# Changing a nanobody against a YCII-related protein

The surface this nanobody covers is mostly helix, with some adjoining loop, and mixes hydrophobic, polar and charged side chains. It belongs to the target, a YCII-related domain-containing protein from Pseudomonadota. The structures here are computed, and every statement about binding is a prediction drawn from a modeled interface, not a measurement.

Target sequence: MPWMVETYDKFDCAELRNRIRPAHLDYLEAHKGILLACGAKIDDEGKTASGGLYLLDLETREDAQSFIEQDPFYQEGLFARVFVTRWRKAYLNGFNTLNED

Starting nanobody: EVQLVESGGGLVQAGGSLRLSCAASGFTVGTSPLTWYRQAPGKEREWVAAIYPSGSTLYADSVKGRFTISRDNSKNTVYLQMNSLKPEDTAVYYCNVLIPVSRGRLKNYWGQGTQVTVSS

Computed backbone of the complex, before any changes:
Amino acid sequence: MPWMVETYDKFDCAELRNRIRPAHLDYLEAHKGILLACGAKIDDEGKTASGGLYLLDLETREDAQSFIEQDPFYQEGLFARVFVTRWRKAYLNGFNTLNED
Amino acid sequence: EVQLVESGGGLVQAGGSLRLSCAASGFTVGTSPLTWYRQAPGKEREWVAAIYPSGSTLYADSVKGRFTISRDNSKNTVYLQMNSLKPEDTAVYYCNVLIPVSRGRLKNYWGQGTQVTVSS
């Protein structure tokens, strides 16, 4: 049963985000098997990130919380807020997933 | 079974050095991030340093420039070299990995910890 993690960066932390991003990408790659989707929330010009969205194929809130707490962005204090919410998969990559067991 | 065993702790004078080891069995070091944490009496556990599969490293601000994390894949071991130690570094040091154990499940594995005591 998937979990959604939504994060919000602290103000004026673009330099911090850029410095940590290589480690963050390594972390994501190491755990790609549980990522249904993951990406940065960016402005309309596509230039500045302000947070992230993670769709995690994990069974429990505790596993989702453990995952985000070990993200390099979290560990370096980039996030002002983190929300972990149970998510129901309806469509993924254009496929209807409502009948999946 | 995944196991992590820390060693190398001890009593040291301020300004001294110690090297901690985290020996792994049941998984291959270098396939997952490995993190060092520490916990002083009466305080919450604090992350210290991490090494990622690519070899990238990350450090808490309180230890940058003094601590170095490294990996020896042939020995399946991660090290934490601690230089210029301060009394504030006194804690039990733990290594940790977060590993998929089945579809939809992650598990944290912790070692038993190794005590580091820095006297003034």

Residues are numbered sequentially along each chain, without an antibody numbering scheme. Changes are always to the binder, and each round is made from, and compared with, the best design so far.

Round 1. Introduced into the starting design, P33V produces no net change in predicted binding. The proline, in CDR1, rests against the target's Y27, A30 and H31, while valine reaches only Y27. Another small hydrophobic residue apparently serves about as well, even without the other contacts. The design keeps its proline.

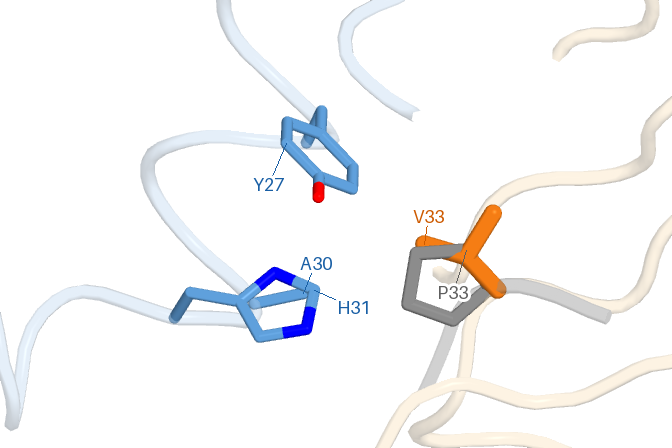
P33V beside target Y27, A30 and H31, with the old side chain in gray, the new one in orange and the target's residues in blue. These views use one predicted model apiece and draw its polar contacts as dashes; some don't hold up in repeat predictions, and the text doesn't count them.

Round 2. For L58N, the binding outlook is likely neutral. The binder's L58, in CDR2, lies against target P72 and E76. Asparagine gives up that packing and hydrogen-bonds to E76, so the polar contact may make up for the lost nonpolar one. Leucine stays.

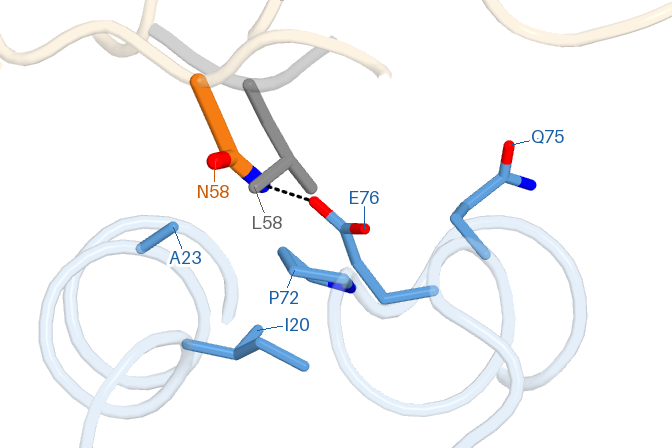
L58N in the binder, near target P72, Q75 and E76.

Round 3. Predicted binding after Y52R deteriorates sharply. This CDR2 tyrosine nestles among the target's A23, D26, Y27 and P72, whereas the arginine variant cannot be placed reliably on the target. A flexible, charged chain is probably a poor substitute for a flat ring on this largely nonpolar patch, even with an aspartate nearby. The change is dropped.

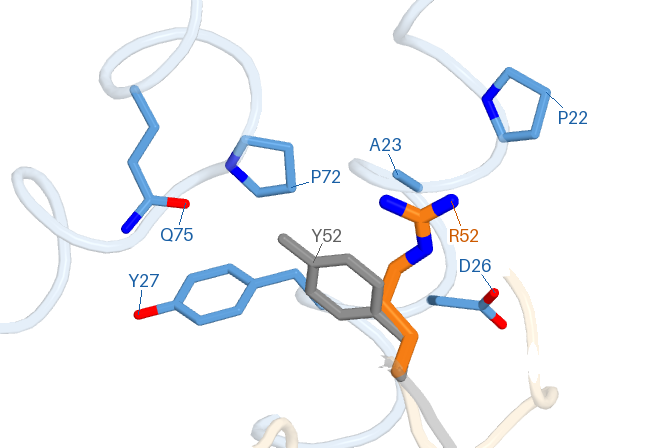
Y52R laid onto the earlier design's pose, among target A23, D26, Y27 and P72.

Round 4. Introducing P33M produces a loss in predicted binding. Like valine, methionine keeps the contact with target Y27 and loses A30 and H31, so the contacts alone do not explain why it fares worse. Its longer, more flexible side chain may suit the spot less well than a compact one. Proline remains.

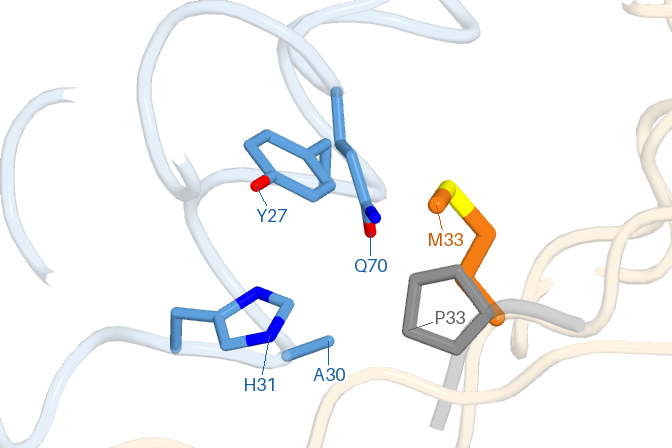
P33M with target Y27, A30, H31 and Q70.

Round 5. The binding outlook for G104S is likely neutral. This CDR3 glycine forms a backbone-to-backbone hydrogen bond with target E59. Serine preserves it, adds a side-chain bond to E59 and touches the target's L58. The position evidently has room for a side chain, but these additions bring no clear benefit, and the change is not kept.

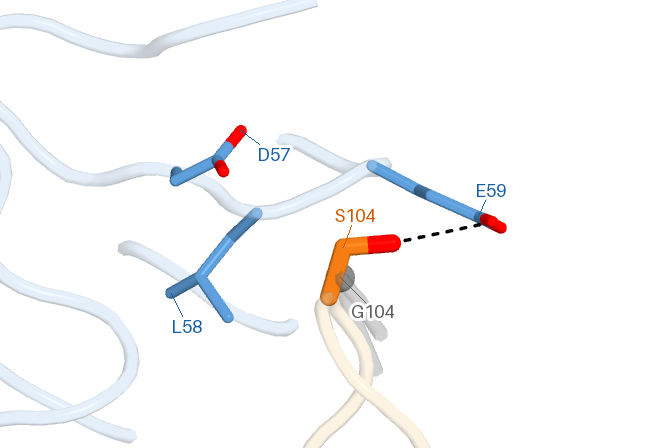
G104S beside target D57, L58 and E59.

Round 6. Modeled binding after S54V remains comparable. The CDR2 serine hydrogen-bonds to target D26. Valine has no hydroxyl, but it leans on D26 and bonds to it through the backbone. The binder's G55 also gains a backbone bond to D26, and its S56 meets target A23. The loop seems able to hold the aspartate in more than one way. The starting design is still the best so far.

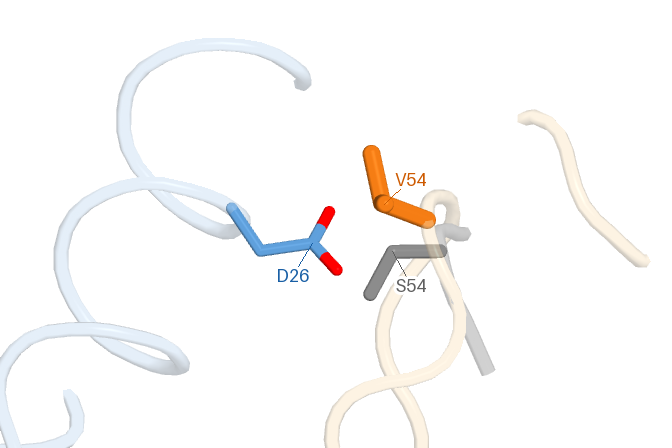
S54V next to target D26.

Round 7. L58F produces a large loss in predicted binding. The binder's leucine sits on target P72 and E76, but phenylalanine lies against I20 and A23 instead, and the binder's P33 loses touch with target H31. Since the similarly sized asparagine is tolerated here, the likely trouble is a ring too bulky for the leucine's place. The change is discarded.

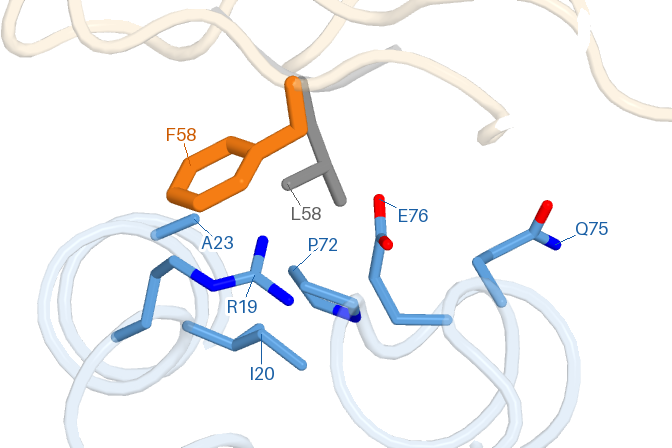
L58F in the binder, among target I20, A23, P72 and E76.

Round 8. For P100R, the binding outlook is likely positive. The CDR3 proline makes no lasting contact, while arginine lies along target I34 and hydrogen-bonds to the backbone of G33. Elsewhere, the binder's R103 gains a salt bridge to target D57. At target H31, the binder's L98 trades a backbone bond for packing, and its P33 loses contact. The gain may come from both the arginine's reach and a resettled loop. This becomes the best design so far.

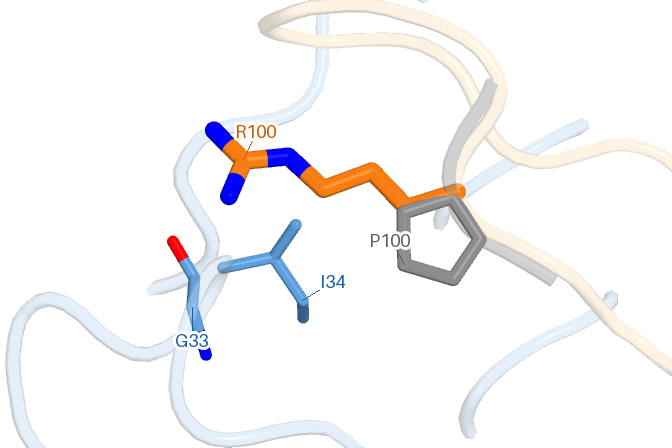
P100R beside target G33 and I34.

Round 9. Predicted binding after R100K stays comparable. Lysine reproduces the arginine's bond to the backbone of target G33 and its packing on I34. Both residues offer a long nonpolar stem ending in a positively charged hydrogen-bond donor, which probably makes them interchangeable here. Arginine is retained.

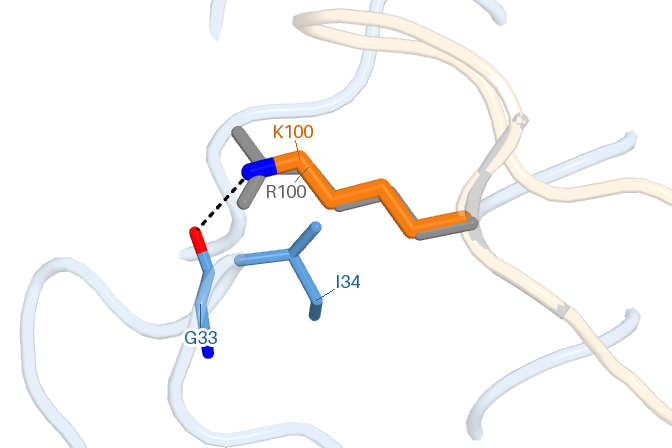
R100K with target G33 and I34.

Round 10. Introduced into the best design so far, S56N produces a gain in predicted binding. In that design, this CDR2 serine hydrogen-bonds to target D26. Asparagine keeps the bond and also settles against P22 and A23, while the binder's S54 gains a backbone bond to D26. The slightly larger polar side chain seems to cover more of the helix without giving anything up. It is carried forward alongside R100.

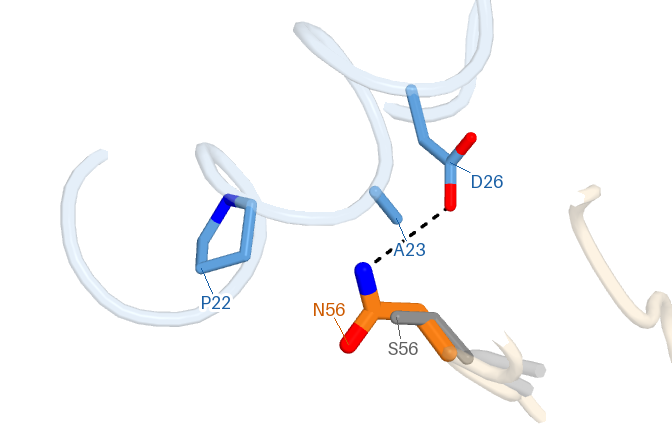
S56N against target P22, A23 and D26.

Round 11. The binding outlook for Y52K is strongly negative. The tyrosine's contacts with target A23, D26, Y27 and P72 give way to a model with no dependable binding position. Lysine thus echoes arginine, which supports the inference that this patch needs the ring and does not welcome a positive charge in its place. Tyrosine stays.

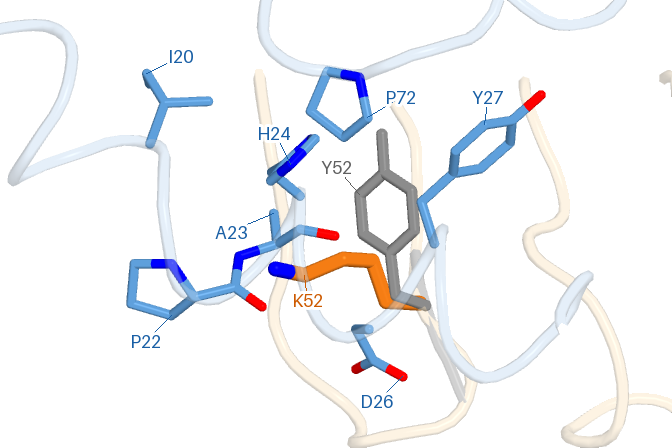
Y52K laid onto the earlier design's pose, among target A23, D26, Y27 and P72.

Round 12. Predicted binding after R100Y deteriorates. Tyrosine still touches target I34 but loses the hydrogen bond to the G33 backbone that both arginine and lysine make. Its hydroxyl can donate such a bond, but the rigid ring may not bring it to the right place. The change is set aside.

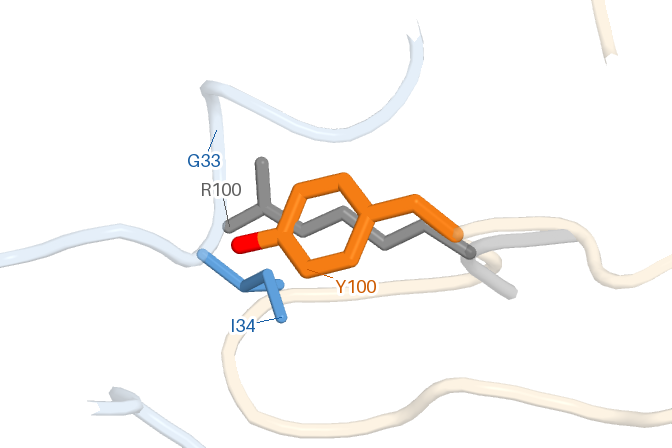
R100Y near target G33 and I34.

Round 13. Together, P33D/L106F produce a large loss in predicted binding. Beforehand, the binder's P33 rests on target Y27 and A30, while its L106, in CDR3, packs against the target's L58 and F67 and makes a backbone bond to D63. The variant finds no convincing position on the target. Aspartate may put a charge on a nonpolar surface, and phenylalanine may crowd the leucine's site, but neither is tested alone, so the blame cannot be assigned. Both are dropped.

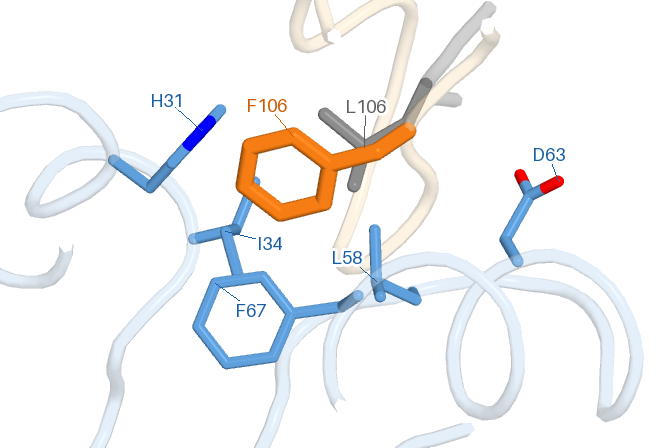
L106F laid onto the earlier design's pose, near target I34, L58, D63 and F67.

Round 14. For G104R, the binding outlook is likely positive. Arginine keeps the glycine's backbone bond to target E59 and stretches along the target's D57, L58 and E59. It forms a salt bridge with D57 and hydrogen-bonds to the backbones of target M1 and L58. The binder's R105 also gains packing on target D63. Since serine makes no clear difference here, length and positive charge are probably what suit this acidic loop. R104 joins the best design so far.

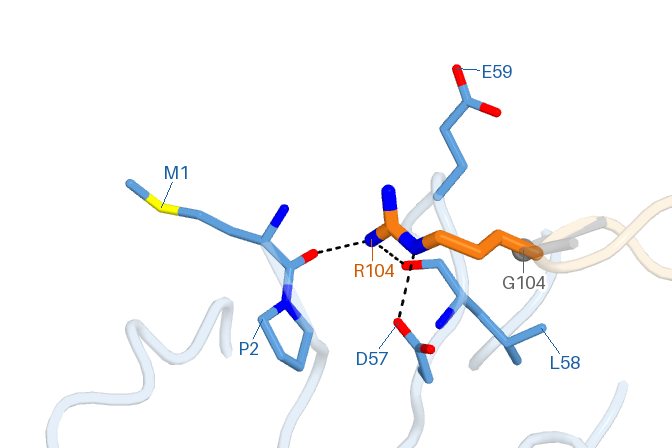
G104R with target M1, D57, L58 and E59.

Round 15. Modeled binding after R100L weakens. Leucine keeps the packing on target I34 but loses the arginine's contact and hydrogen bond with G33. At target H31, the binder's P33 regains contact and its L98 reverts from packing to a backbone bond. As with tyrosine, touching I34 appears insufficient without a charged tip that reaches G33. Arginine stays.

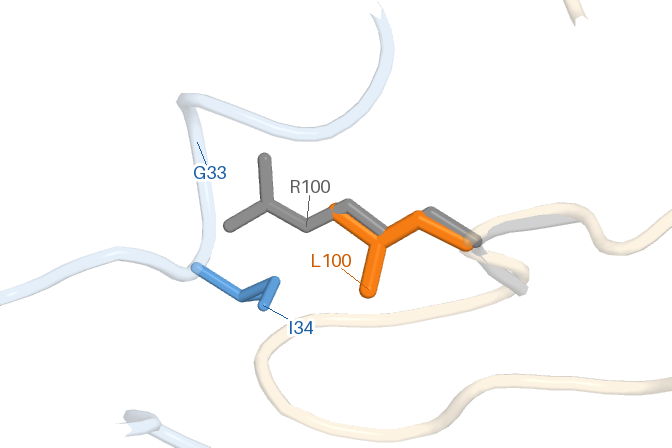
R100L beside target G33 and I34.

Round 16. Introducing R105E produces a loss in predicted binding. This CDR3 arginine lies against target E59 and D63 and forms a salt bridge with D63. Glutamate only grazes the target's L58 and D63, probably repelled by the acidic surroundings. Farther off, binder N56 loses contact with target P22, and binder N96 loses its bond to target Q70. A new salt bridge from binder R104 to target E59 and new packing of binder L58 on target I20 do not make up the difference. The change is not kept.

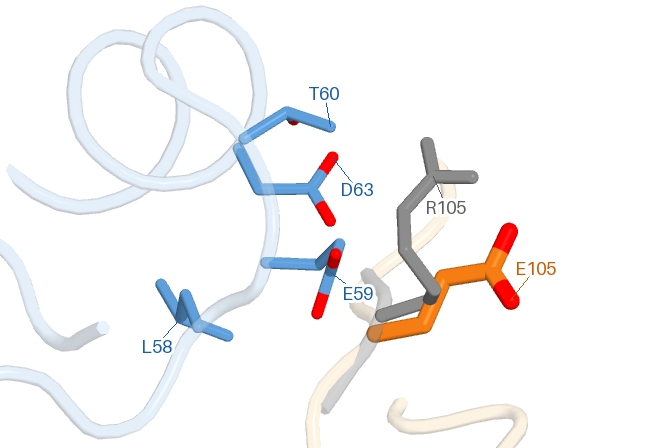
R105E near target L58, E59 and D63.

Round 17. Predicted binding after S32M/S54A improves. In CDR1, S32 has no lasting contact, and methionine only brushes target A30 and H31. In CDR2, alanine loses the serine's side-chain bond to target D26 but keeps the backbone bond, consistent with the valine result that the hydroxyl is dispensable. These small shifts do not explain the gain, and neither change can be credited alone. Both are carried forward.

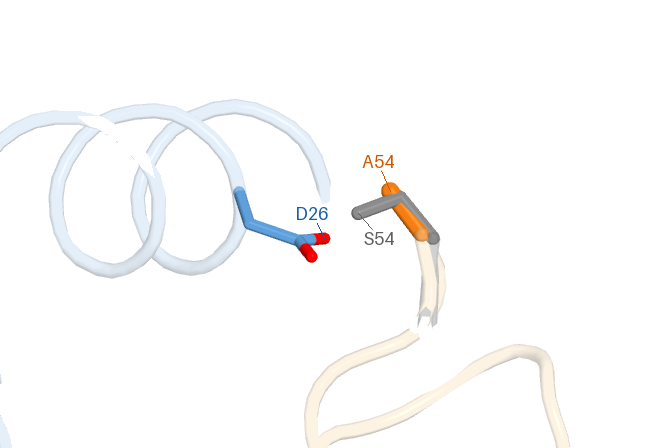
S54A next to target D26.

The best design overall carries S32M/S54A/S56N/P100R/G104R. It is predicted to bind far better than the starting nanobody, and its interface is modeled with confidence.

Final nanobody: EVQLVESGGGLVQAGGSLRLSCAASGFTVGTMPLTWYRQAPGKEREWVAAIYPAGNTLYADSVKGRFTISRDNSKNTVYLQMNSLKPEDTAVYYCNVLIRVSRRRLKNYWGQGTQVTVSS

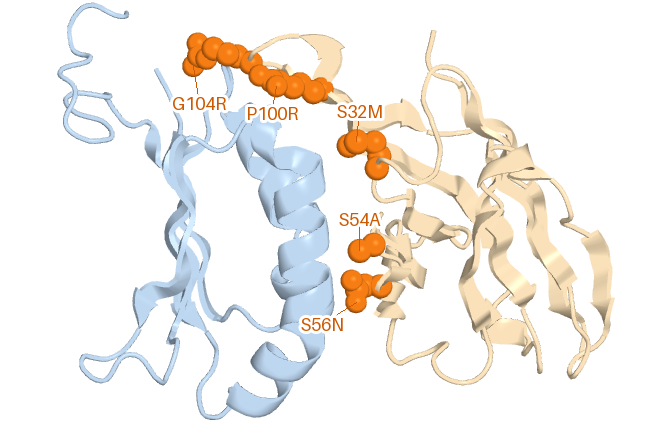
The final complex, with the target in pale blue, the binder in pale orange and the side chains that differ from the start as orange spheres.

On the target's helices, the predictions favor keeping binder Y52 against target A23, Y27 and P72. Around it they favor a compact residue at binder position 33, leucine or asparagine at 58, and an asparagine at 56 that covers target P22 and A23 while bonding to D26. Binder position 54 can hold D26 through its backbone and needs no hydroxyl.

In CDR3, the predictions favor long, positively charged side chains: arginine or lysine at 100 to reach the backbone of target G33, and arginines at 104 and 105 to pair with target D57 and D63. The binder's W47, L98 and L106 also pack into the modeled interface, although none is changed on its own.

The changes to avoid, by these predictions, are arginine or lysine at binder position 52, phenylalanine at 58, methionine at 33, tyrosine or leucine at 100, glutamate at 105, and the pair P33D/L106F.